How does an antibody grip a surface where exposed aromatic rings lie among charged side chains? The rings invite nonpolar cover, while the charges need either water or a polar partner. This is the problem posed by a site, built mostly of strands, on a LytR/AlgR family response regulator transcription factor from Butyricimonas. All structures and binding effects here are computed by a predictive model, not measured.

Target sequence: MKTDLSGVDAPLRVSPLVADGLFIRQDEYYKKYFYADIVWIEASANYSDFYLKDKSRITVACRLGVVERQLPDAYFARVHRGFILNLRYVDTWAGNSLRAHGKWFPIGDHYRKNVLACLNILDTSREYPKTGREE

Starting antibody Fv: VH: EVQLVQSGAEVKKPGSSVKVSCKASGGTFRDYSFSWVRQAPGQGLEWMGVIIVMLGPADYAQKFQGRVTITADESTSTAYMELSSLRSEDTAVYYCARAWVFYTNYHFDYWGQGTLVTVSS VL: NFMLTQPHSVSESPGKTVTISCTRSSGNIGNNDVQWYQQRPGSAPTTVIYRNNKRPSGVPDRFSGSIDSSSNSASLTISGLKTEDEADYYCQSNDVWINYVVFGGGTKLTVL

A model of the two together, with the target as the first chain:
């Protein structure tokens, strides 16, 4: 028996008890996937592939941009036309790339500004003299 | 119009090195990965490694780790594969193959024409 | 890492249907994509199927691909077999977590 969301109107209130994950359709039922278990999400034509910590893949009939709008933006960032990363796993930024969970991902030019704004970057470029001028 | 044009055939002695080039035209070079795949006479396809141009460091098949170096030069839109400590069993046709970086699964949409490397004493 | 096993050769008559199998030794075949390449003697490979079941532009719809999780295998099916289909066929898959690529051993298709 399939569970269908047709006719469920916005706004939906997410219970805090299940707000740590996303219910994703699995054939005849919806299964909860914890955000902490989702490492990256990747465009696949009109589908999106969710790559999980256990190395499994869930394919969802939803374009990446539509998935992006349904994810908590405090935890996930669109880094490229083809990729959304879980910021929990991002540990390195180098040039036009981010490393997440031991794997490198490109930063698309369009996404660069917003991606870097999500990172808490210590500014070490230079110190101001104490002469009253600021940059 | 996409083309991958490889450098010409080479004859090498055991213990030496070979460096094969793969010049890409068409598309935006940095949006792609370039894999190197070899085929010994009468044998199947064997993946050697890949470079994702935007990311830089290459990944290598375990069999070739330590002997192969894969690089890319954005200014010339050219990928390179260098294989060192050559043996007679390294005699093969070496192909470059391109994949789009929007997918982490490599489907190779274009292949170079192949470069025959012959290793003989 | 993993291996992809293909039959060494298959043969069939023109107009008939042939299926070439590709079995993955470890890990679920559905967790990564499978590609199929055709290679004619003296030529570079060309793609006939990508992402399990998609055809590139110019590949006839008599070429189809599928995967089967229960047997952990992929299949290339060629219906309405033509003499021009005689070639070597390779399956290819990945481990996307370590950027690793594996080709099957190849299958020689003979059209009698």

Numbering is sequential along each chain. Antibody residues are marked heavy or light, and all others belong to the target. Each variant is built on and compared with the reference, the best design so far.

## Variant 1

Problem: What does light W97F do in CDR-L3?

Solution: It is predicted to be advantageous and enters the reference. Light Phe97 keeps tryptophan's packing against Trp40, Tyr51, Lys55 and His101, gives up Val39 and Leu52, and light Asp95 gains a salt bridge to Lys55. The smaller ring may let the loop settle into that pairing.

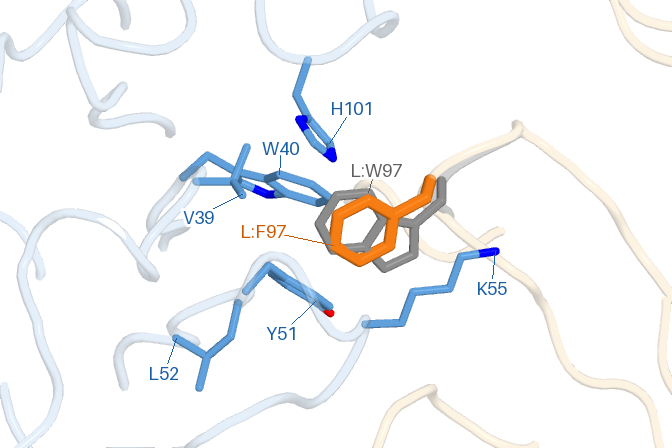
Light W97F beside Trp40, Tyr51, Lys55 and His101, with the old side chain gray, the new one orange and target residues blue. Dashes in these pictures mark polar contacts in a single prediction; the discussion ignores those that don't recur across predictions.

## Variant 2

Problem: How do light D95W and F97M fare together?

Solution: They are predicted to be severely damaging, and the reference stands. No reliable pose emerges. Losing both the charge that pairs with Lys55 and the ring against Trp40 and Tyr51 is a plausible cause, though the two effects cannot be separated.

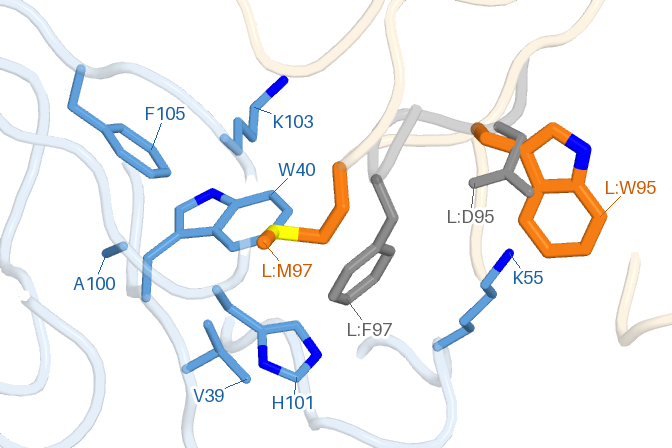
Light D95W and F97M, overlaid on the reference pose, near Trp40, Lys55 and His101.

## Variant 3

Problem: What follows from heavy T104D in CDR-H3 with light N31T in CDR-L1?

Solution: The pair is far inferior by the score and cannot be placed with confidence. In the reference, heavy Thr104 hydrogen-bonds to Glu42 amid Trp40, Phe83 and Lys103, while light Asn31 touches Ser56 and bonds to Arg57's backbone. Aspartate could repel Glu42, but either change may be responsible.

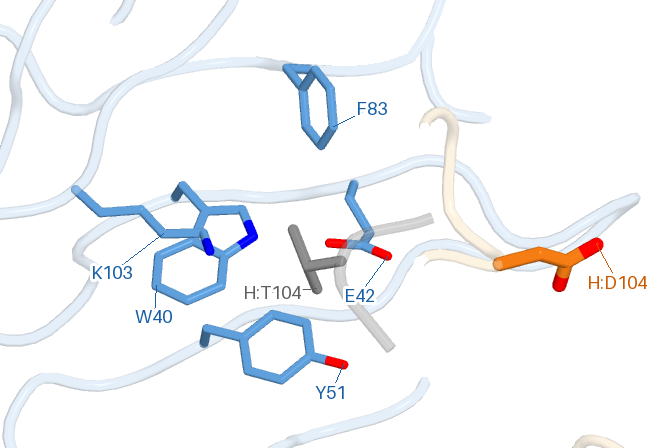
Heavy T104D, overlaid on the reference pose, near Trp40, Glu42 and Phe83.

## Variant 4

Problem: How does the complex respond to light G30Q in CDR-L1?

Solution: The modelled interface deteriorates. Glutamine retains glycine's backbone hydrogen bond to Arg57 and adds no contact, while heavy Phe102 loses its packing against Arg81. Glycine's flexibility may suit this loop, but the local contacts offer no clear explanation.

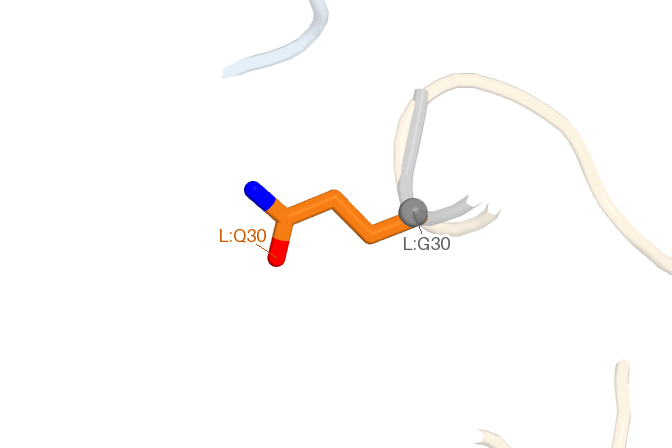
Light G30Q, with no target residue near enough to draw.

## Variant 5

Problem: What happens when heavy F102T accompanies light V96N?

Solution: The combination is predicted to destabilize the complex greatly, leaving its pose uncertain. Heavy Phe102 normally lies against His80 and Arg81, and light Val96 against Trp40 and Tyr51. Polar asparagine may be a poor cover for those two aromatic rings, although its effect is not isolated.

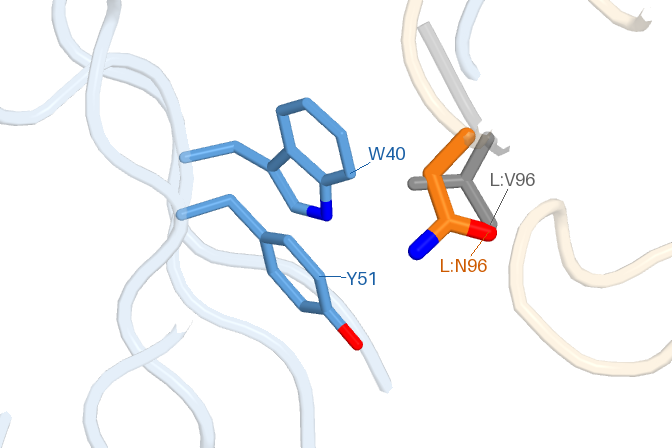
Light V96N beside Trp40 and Tyr51.

## Variant 6

Problem: What is the effect of light N32D in CDR-L1?

Solution: This variant is predicted to bind far more weakly, with no dependable pose. Light Asn32 bonds to Arg57 through its backbone, and light Asp33 already pairs with that arginine. A second adjacent acid might disturb the loop, so a nearby positive charge need not favor another negative one.

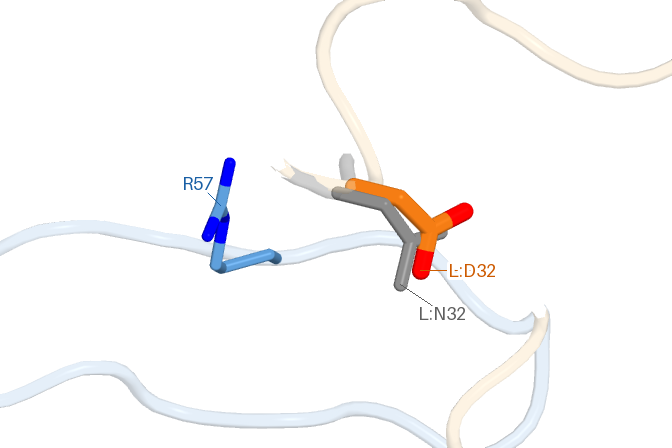
Light N32D beside Arg57.

## Variant 7

Problem: How do heavy S33V in CDR-H1 and L55V in CDR-H2 compare with the reference?

Solution: The pair is superior by the score, and both changes carry forward. Heavy position 33 has no stable target contact either way. Heavy Val55 keeps leucine's contact with Trp104 and trades Pro106 for Ser97. Elsewhere, heavy Arg30 gains a salt bridge to Asp109, and light Asn99 loses its hydrogen bond to Lys103. This suggests a shift in seating, attributable to neither change alone.

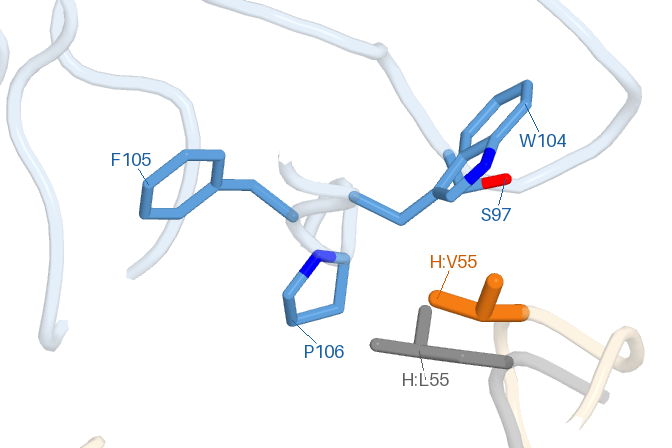
Heavy L55V near Ser97, Trp104 and Pro106.

## Variant 8

Problem: What does light N99Y do in CDR-L3?

Solution: It is predicted to be highly damaging. Asparagine only grazes Lys103, whereas tyrosine rests against Lys103 and Trp104 and hydrogen-bonds to the latter's backbone. These added contacts do not explain the result, and they show that a fuller interface can rank lower.

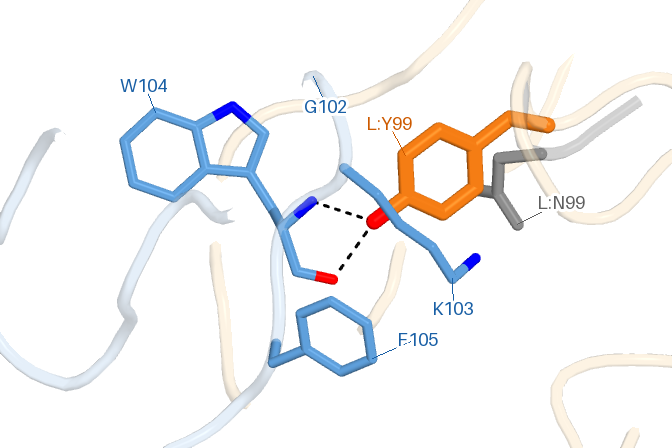
Light N99Y beside Lys103 and Trp104.

## Variant 9

Problem: How does light N32H fare?

Solution: It is inferior by the score. Light Asn32 makes only marginal contact with Arg57 in this reference. With histidine, the position forms a backbone hydrogen bond to Arg57, but light Asn31 loses its own bond to that residue. The ring may unsettle its neighbor.

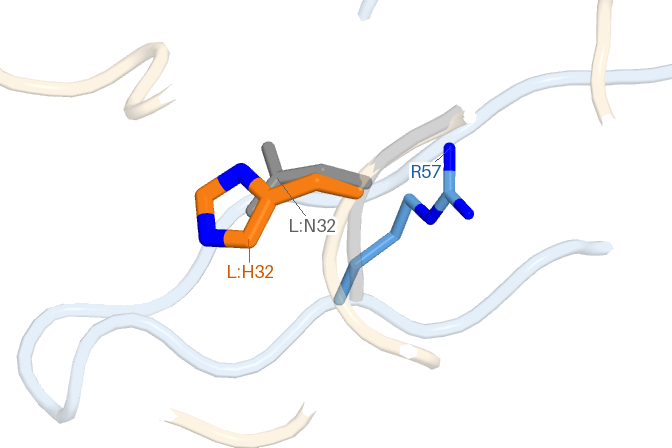
Light N32H beside Arg57.

## Variant 10

Problem: What results from light V96F with light F97W?

Solution: The modelled interface deteriorates sharply. Both positions lose Tyr51, and light position 96 loses its backbone hydrogen bond to Lys103. Heavy Thr104 also stops packing against Glu42 and Phe83, and heavy Val55 leaves Ser97. Two enlarged neighbors may crowd the Trp40 patch and displace the heavy chain.

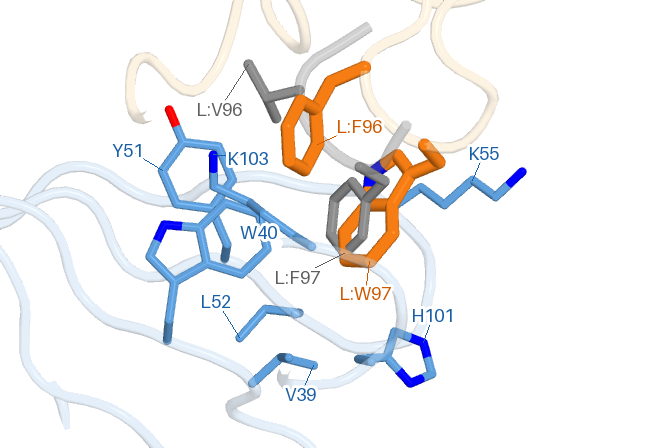
Light V96F and F97W around Trp40, Tyr51 and Lys103.

## Variant 11

Problem: What do heavy T104F and light F97M do together?

Solution: They are predicted to destabilize the complex strongly. Heavy Phe104 reaches Phe105 and keeps the backbone bond to Glu42, but lacks threonine's side-chain bond. Light Met97 holds Trp40 and Lys55 while losing Tyr51 and His101, and heavy Val55 gains Pro106. The new packing apparently cannot replace the lost hydroxyl and ring contacts.

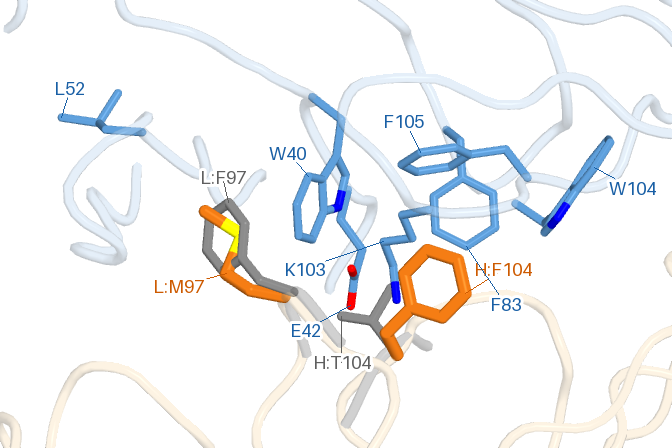
Heavy T104F and light F97M near Trp40, Glu42, Phe83 and Phe105.

## Variant 12

Problem: Where do heavy V55T and F102L rank?

Solution: They are predicted to be tolerated, about level with the reference, which is retained. Heavy Leu102 meets His80 and Arg81 as phenylalanine does, suggesting that the ring is dispensable. Heavy Thr55 keeps Ser97 and swaps Trp104 for Pro106, while heavy Pro57 takes up Trp104. These gains may offset losing the Asp109 salt bridge and heavy Thr104's contact with Trp40.

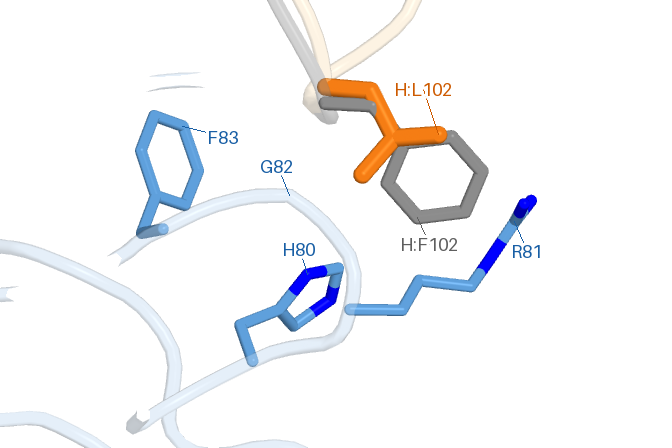
Heavy F102L beside His80, Arg81 and Phe83.

## Variant 13

Problem: What is the effect of heavy F102G in CDR-H3?

Solution: This variant is predicted to bind more tightly and becomes the reference. Phenylalanine's packing against His80 and Arg81 gives way to glancing contacts with Glu42, Ala43, His80, Gly82 and Phe83, and heavy Trp100 now meets Arg81. Removing the side chain may let the loop fit more closely.

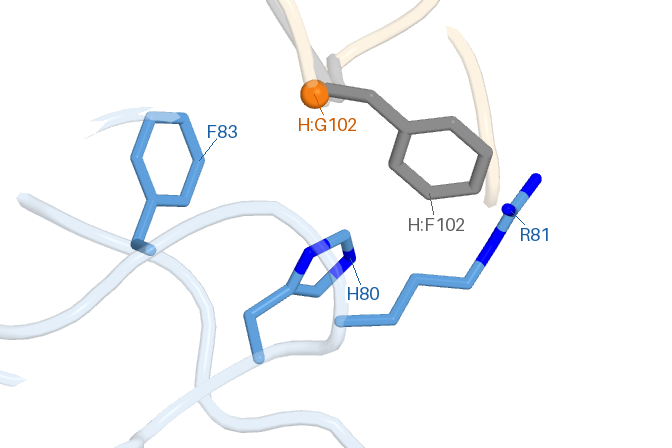
Heavy F102G beside His80, Arg81 and Phe83.

## Variant 14

Problem: How do heavy V101E and Y103F affect the complex?

Solution: They are predicted to destabilize it. Heavy Glu101 keeps valine's contact with Pro106 and adds packing and a hydrogen bond with His80. Heavy position 103 remains loosely engaged, dropping Ala45, and light Arg51 gains packing against Ser44. The contacts give no clear cause, though partly burying a charge or deleting a hydroxyl could be costly.

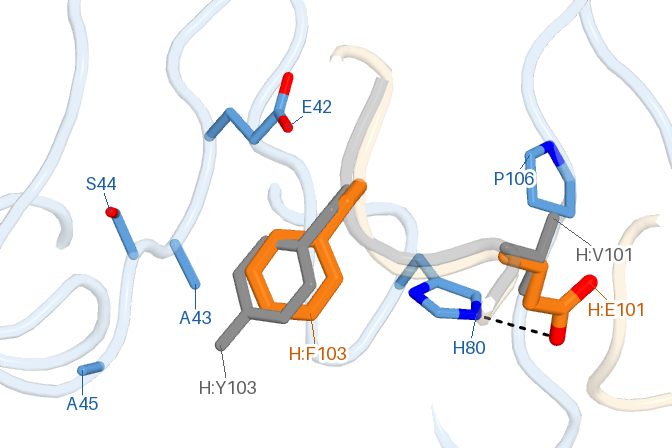
Heavy V101E and Y103F near Ser44, His80 and Pro106.

## Variant 15

Problem: What follows from heavy R30H in CDR-H1 with light D33A in CDR-L1?

Solution: The antibody is predicted to bind more weakly. Heavy His30 makes no lasting contact where arginine pairs with Asp109, and light Ala33 merely brushes Arg57, aspartate's partner. The lost salt bridges probably explain the decline, in unknown proportions.

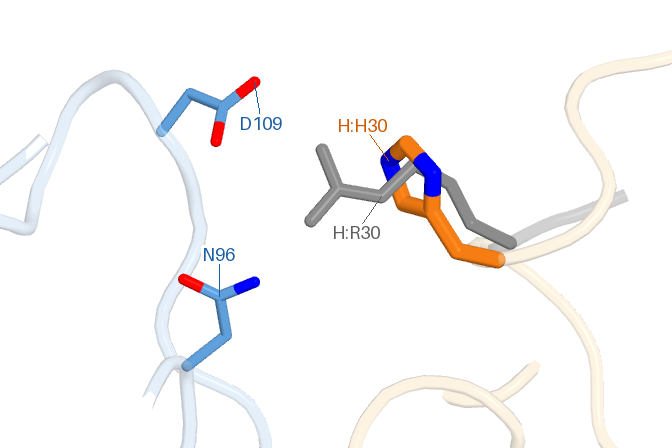
Heavy R30H near Asn96 and Asp109.

## What the target wants

Variant 13 is the best design, far superior to the start by the score. It carries light W97F and heavy S33V, L55V and F102G.

Final sequence: VH: EVQLVQSGAEVKKPGSSVKVSCKASGGTFRDYVFSWVRQAPGQGLEWMGVIIVMVGPADYAQKFQGRVTITADESTSTAYMELSSLRSEDTAVYYCARAWVGYTNYHFDYWGQGTLVTVSS VL: NFMLTQPHSVSESPGKTVTISCTRSSGNIGNNDVQWYQQRPGSAPTTVIYRNNKRPSGVPDRFSGSIDSSSNSASLTISGLKTEDEADYYCQSNDVFINYVVFGGGTKLTVL

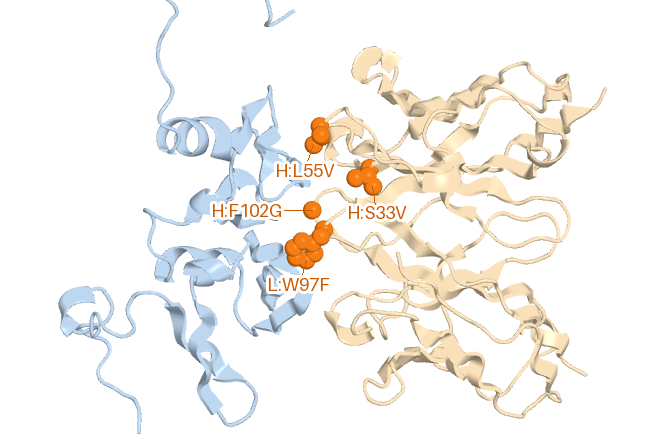
The final complex, with the target pale blue, the antibody pale orange and side chains that differ from the start as orange spheres.

Over Trp40 and Tyr51, the predictions favor nonpolar side chains of moderate size: valine at light 96 and phenylalanine at light 97. In CDR-H3 they favor glycine at heavy 102 and a small hydrogen-bonding threonine at heavy 104, facing Glu42. Around these, heavy Trp100 meets Arg81, heavy Asn105 bonds to Tyr51, and heavy Met54, Val55 and Val101 cover the target's Trp104 and Pro106.

The favored design also matches charges, pairing light Asp33 with Arg57, light Asp95 with Lys55 and heavy Arg30 with Asp109. Beside Arg57, it keeps glycine at light 30 and asparagines at light 31 and 32.

The predictions argue against glutamine at light 30, aspartate or histidine at light 32, and tyrosine at light 99. Less certainly, because the changes come in pairs, they disfavor an acid or large ring at heavy 104, a polar or bulky residue at light 96, methionine at light 97, and removing the salt bridges. Overall, they favor matching size and polarity over simply adding contacts.